The target is the S4 domain-containing protein YaaA, or possibly one domain of it. Its site spans helices, strands and the loops between them, and the binder is an antibody Fv with a heavy and a light chain.

Target sequence: MKEVKISTEYIKLDQFLKWVGVCDTGVDAKHFILDGNVKVNGELELRRGRKLYPEDKVEAGGTQFLVK

Starting design: VH: QVQLQQWGAGLLKPSETLSLTCAVYGGSISDDFWSWIRQPPGKGLEWIGEINFNLFEMYNPSLKSRVTMSVDTSKNQFSLKVSSVTAADTAVYFCARREFLSSIIDVWGKGTTVTVSS VL: QSVLTQPPSASGTPGQRVSISCSGSSSNIGYGSVWWYQQLPGTAPKLLIFSNNKRPSGVPDRFSGSKSGTSASLAISGLRSEDEADYYCAAFDFSLGGRVFGTGTKVTVL

Residues are numbered sequentially along each chain shown. At the start, the heavy chain lies against target Val4, Trp19 and Val20, the light chain covers target Val22, Phe32 and Gly61, and both reach target Asp24. All structures and binding effects here are computed, not measured, and may be mistaken. Each trial mutates the incumbent, the best design so far.

## Trial 1: heavy L55E

What does heavy L55E, which puts a charge into CDR-H2, do? It is predicted to strengthen binding and becomes the incumbent. Heavy Leu55 has no lasting contact with the target, while the glutamate just brushes target Lys5. Attraction between opposite charges may help, although the contact is marginal.

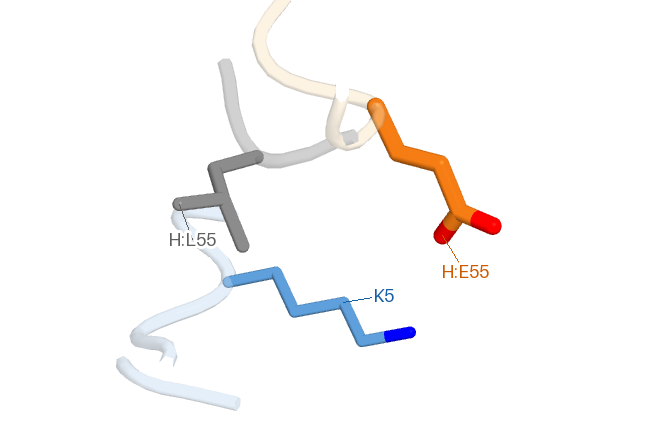
Heavy L55E is shown beside target Lys5, with the old side chain gray, the new one orange and the target blue. These views use one predicted model apiece and draw its polar contacts as dashes; some don't hold up in repeat predictions, and the text doesn't count them.

## Trial 2: heavy S103G

How does the design respond to heavy S103G in CDR-H3? It is predicted to bind far worse, so the serine stays. Heavy Ser103 rests against target Gly21 and hydrogen-bonds to target Asp24. With glycine, the binder cannot be placed reliably. Losing the hydroxyl and loosening the loop could both matter in this version of CDR-H3.

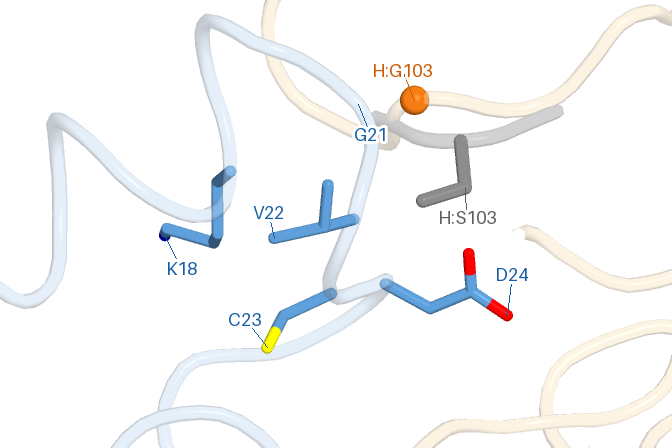
Heavy S103G is shown with target Lys18 and Gly21 through Asp24.

## Trial 3: light F92M

Light F92M exchanges one hydrophobic side chain for another in CDR-L3; what follows? By the model, the variant is much less likely to bind, and it is dropped. Light Phe92 packs against target Val22, whereas the methionine variant has no dependable bound arrangement. A flexible chain may be a poor substitute for a flat, rigid ring here.

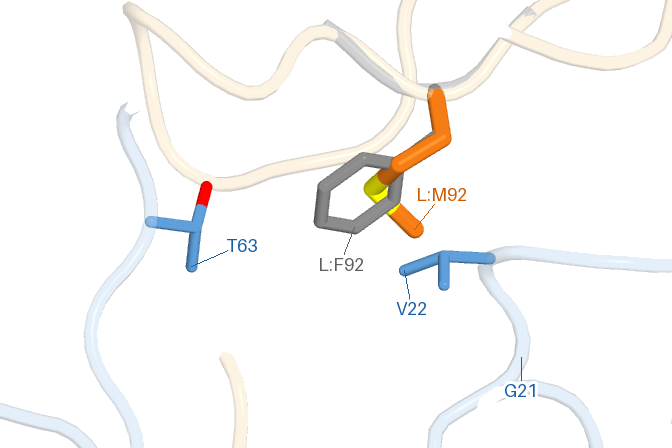
Light F92M is shown with target Gly21, Val22 and Thr63.

## Trial 4: heavy F33W and light G97E

What happens when heavy F33W in CDR-H1 comes with light G97E in CDR-L3? The pair is predicted to weaken binding greatly, and neither is kept. Heavy Phe33 lies against target Trp19, and the backbone of light Gly97 hydrogen-bonds to target Lys2. The variant's placement is uncertain. Either larger side chain could crowd the interface, but their effects cannot be separated.

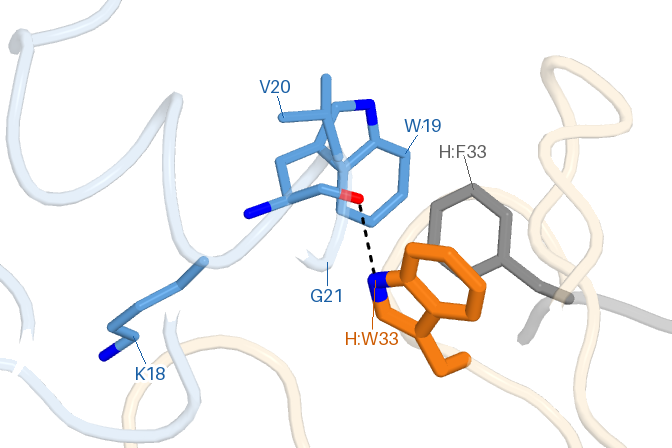
Heavy F33W is shown with target Lys18, Trp19, Val20 and Gly21.

## Trial 5: heavy F100A

What comes of heavy F100A, which trims a CDR-H3 side chain to a methyl group? The design is predicted to bind better and takes over as incumbent. Heavy Phe100 packs against target Trp19, which the alanine only grazes, and heavy Phe56 also loses its contact with that tryptophan. Reduced packing does not explain a gain; perhaps the smaller residue lets the loop settle more easily.

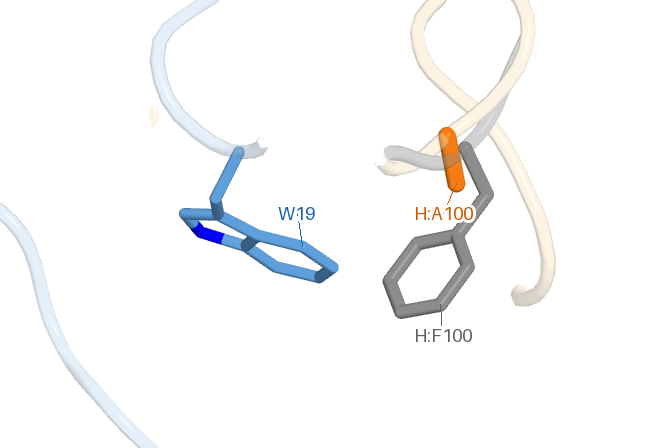
Heavy F100A is shown with target Trp19.

## Trial 6: light F50L

How does the framework mutation light F50L fare? It is predicted to weaken binding, and the incumbent stands. Both side chains only skim target Asp24. Next door, light Ser51 gains a hydrogen bond to that aspartate but stops packing against it, so the cost may be indirect.

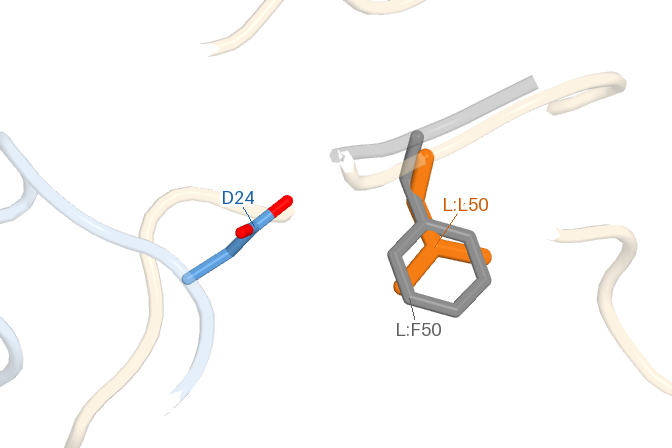
Light F50L is shown with target Asp24.

## Trial 7: light S33T and F92M

What if light S33T in CDR-L1 accompanies light F92M? This variant is predicted to bind much worse and is set aside. In the incumbent, light Ser33 hydrogen-bonds to target Asp28 and light Phe92 meets target Val22. No trustworthy pose emerges after the change. F92M was damaging alone and could account for the result, which leaves the threonine's effect unknown.

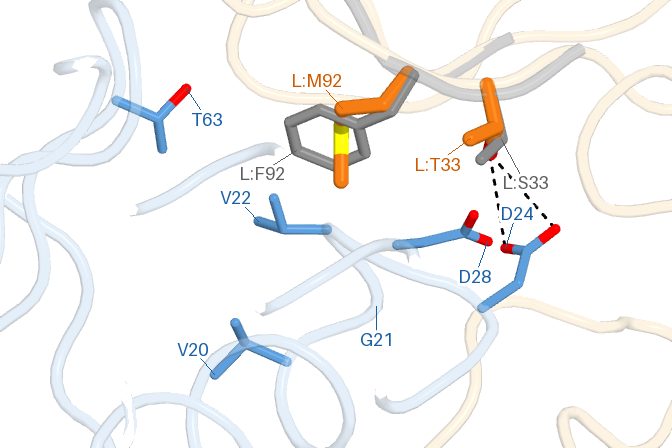
Light S33T and F92M are shown with target residues including Val22, Asp24, Asp28 and Thr63.

## Trial 8: light Y31L

Does light Y31L, in CDR-L1, help or hurt? By the model, it makes the design more likely to bind, and it is carried forward. Light Tyr31 touches target Phe32, Asn37 and Gly61, while leucine keeps only Gly61. The lost contacts do not account for the improvement, though a smaller aliphatic side chain may fit this spot more comfortably.

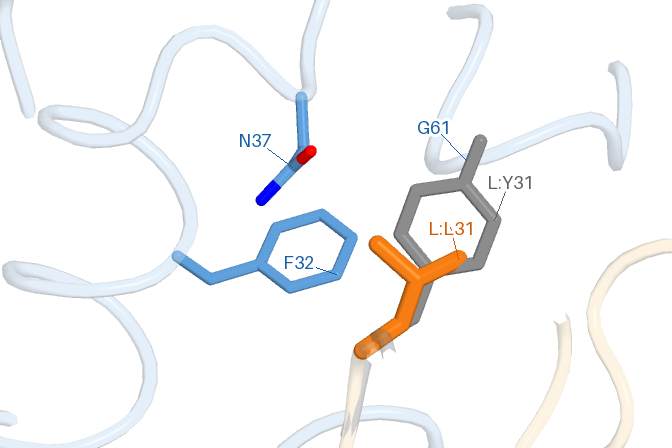
Light Y31L is shown with target Phe32, Asn37 and Gly61.

## Trial 9: light L31F

What about light L31F, which supplies a ring without tyrosine's hydroxyl? It is predicted to weaken binding sharply, so leucine remains. Light Leu31 sits against target Gly61, but the phenylalanine variant finds no convincing placement. Leucine has now outperformed both aromatics, suggesting that shape matters more here than hydrophobicity alone.

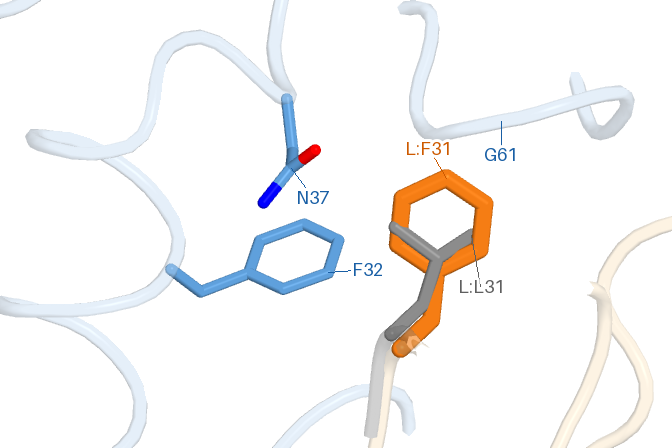
Light L31F is shown with target Phe32, Asn37 and Gly61.

## Trial 10: heavy S103G

With heavy Ala100 and light Leu31 now in place, what does heavy S103G do? The variant is again predicted to bind far worse and is discarded. Heavy Ser103 packs against target Gly21, whereas glycine makes only glancing contact with target Lys18 and Gly21. Nothing appears to compensate for the missing side chain.

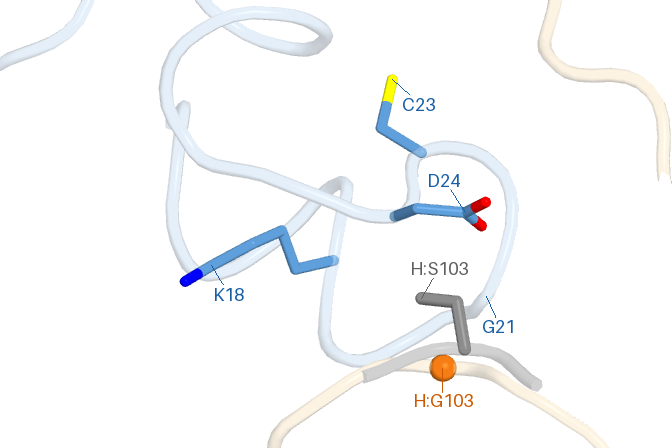
Heavy S103G is shown with target Lys18, Gly21, Cys23 and Asp24.

## Trial 11: heavy I29V

What is the effect of shortening a CDR-H1 side chain with heavy I29V? Predicted binding is about the same, and the incumbent is retained. Neither residue makes a persistent contact with the target. Heavy Ala100 loses its packing against target Trp19, apparently at little cost.

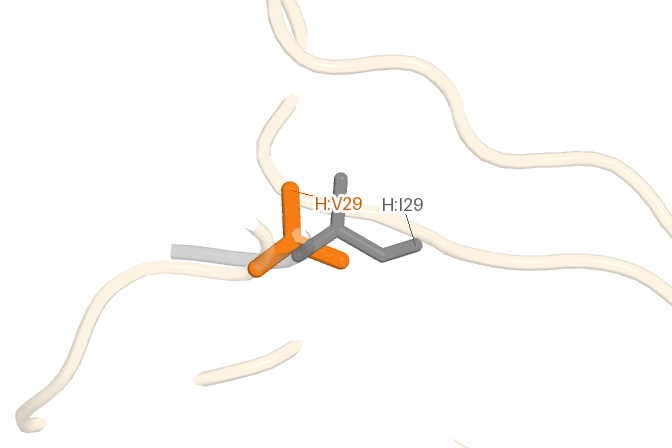
Heavy I29V is shown, with no target residue near enough to draw.

## Trial 12: light S51K

Light S51K brings a positive charge to CDR-L2, near the target's aspartates; how does it do? By the model, the design is far less likely to bind, and the mutation is rejected. Light Ser51 packs against target Asp24, bonds to it through the backbone and hydrogen-bonds to target Asp28. Lysine keeps the backbone bond, lies against target Thr25 and Asp28, and forms a salt bridge with the latter.

Other contacts appear too, including a bond from light Ser33 to target Asp24. However, light Trp35 loses its hydrogen bond to target Asp24, and light Ser33 its bond to target Asp28. Disturbing this network plausibly costs more than the salt bridge returns.

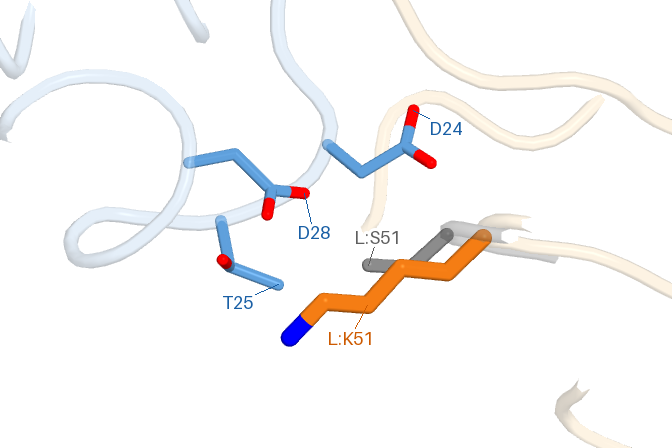
Light S51K is shown with target Asp24, Thr25 and Asp28.

## Trial 13: heavy E99P and S103G

What happens when heavy E99P and heavy S103G arrive together in CDR-H3? The design is predicted to bind better, and both mutations enter the incumbent. Neither glutamate nor proline at heavy position 99 holds a contact with the target. Heavy Gly103 trades the serine's packing against target Gly21 for a backbone hydrogen bond to target Asp24. Heavy Ser102 also gains a bond to that aspartate and heavy Leu101 reaches target Lys18, although light Ser33 lets go of target Asp28.

S103G alone fared badly on the same incumbent, so proline may restrain the loop in a shape that makes use of glycine. E99P is untested alone.

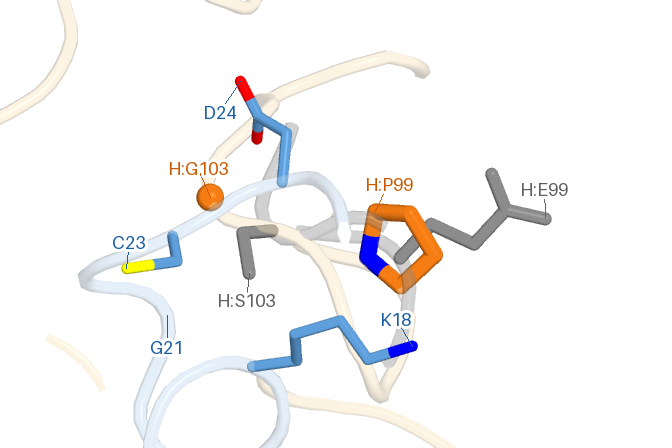
Heavy E99P and S103G are shown with target Lys18, Gly21, Cys23 and Asp24.

## Trial 14: light D93R

How does a charge reversal in CDR-L3, light D93R, play out? It is predicted to weaken binding greatly and is not adopted. Both residues make only faint contact with target Thr63. Elsewhere, light Gly97 loses its backbone hydrogen bond to target Lys2, and heavy Lys64 ends up near that same lysine. The lost bond and repulsion between like charges may explain the decline.

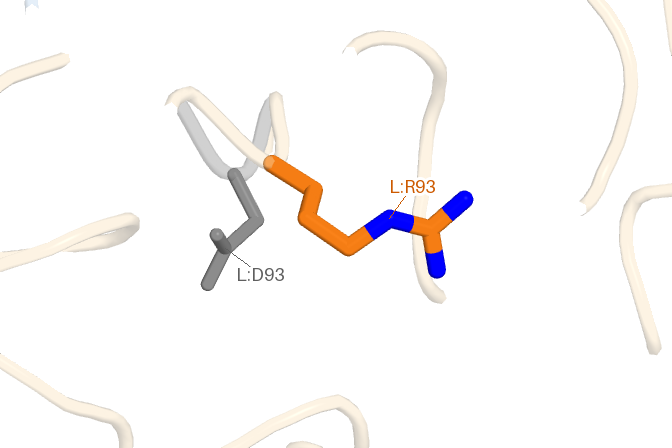
Light D93R is shown, with no target residue near enough to draw.

## Trial 15: heavy G103L and light F94Y

What do heavy G103L and light F94Y do together? By the model, the variant is much less likely to bind, so the incumbent holds. Heavy Gly103 bonds to target Asp24 through its backbone. Light Phe94 nestles among target Val22, Phe32, Ala60 and Gly61, with its backbone bonded to target Thr63. The variant cannot be positioned with confidence. Leucine might distort the loop, or the hydroxyl might suit the nonpolar patch poorly, but neither can be singled out.

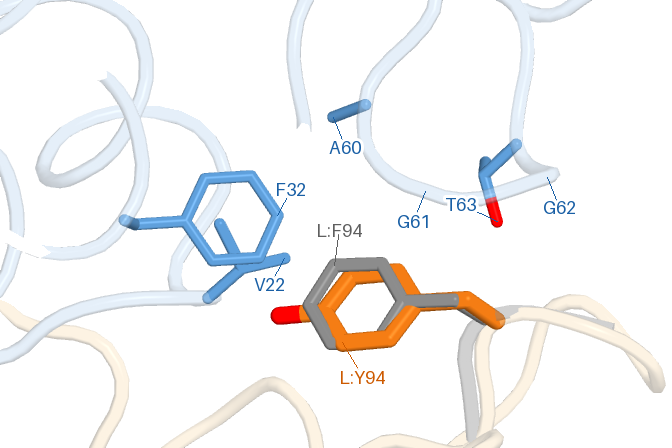
Light F94Y is shown with target Val22, Phe32 and Ala60 through Thr63.

## The final design

The best design comes from trial 13 and is predicted to bind far better than the start, with a confidently modelled interface. It carries heavy L55E, E99P, F100A and S103G, plus light Y31L.

Final design: VH: QVQLQQWGAGLLKPSETLSLTCAVYGGSISDDFWSWIRQPPGKGLEWIGEINFNEFEMYNPSLKSRVTMSVDTSKNQFSLKVSSVTAADTAVYFCARRPALSGIIDVWGKGTTVTVSS VL: QSVLTQPPSASGTPGQRVSISCSGSSSNIGLGSVWWYQQLPGTAPKLLIFSNNKRPSGVPDRFSGSKSGTSASLAISGLRSEDEADYYCAAFDFSLGGRVFGTGTKVTVL

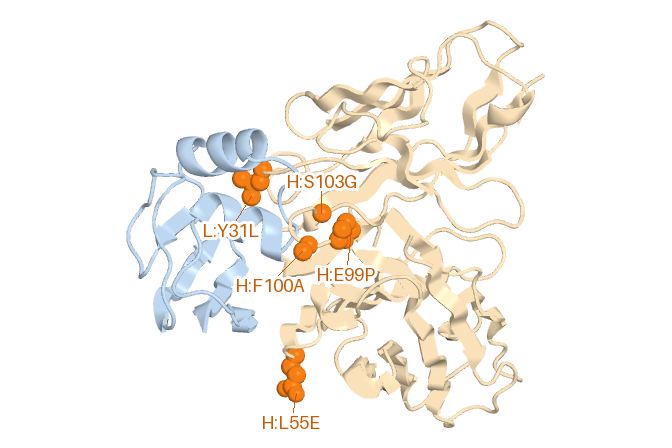
The whole final complex is shown with the target pale blue, the binder pale orange and the side chains that differ from the start as orange spheres.

For this target, the predictions favor keeping phenylalanines at light 92 and 94 around target Val22, and at heavy 33 against target Trp19, although only light 92 is tested alone. They prefer smaller side chains to rings at heavy 100 (alanine) and light 31 (leucine), and glutamate to leucine at heavy 55, near target Lys5.

Around target Asp24 and Asp28, they favor a hydrogen-bond network from light Trp35, light Ser51, heavy Ser102 and the backbone of heavy Gly103, with light Phe50 alongside. They argue against glycine at heavy 103 without heavy Pro99, methionine at light 92, lysine at light 51 and arginine at light 93.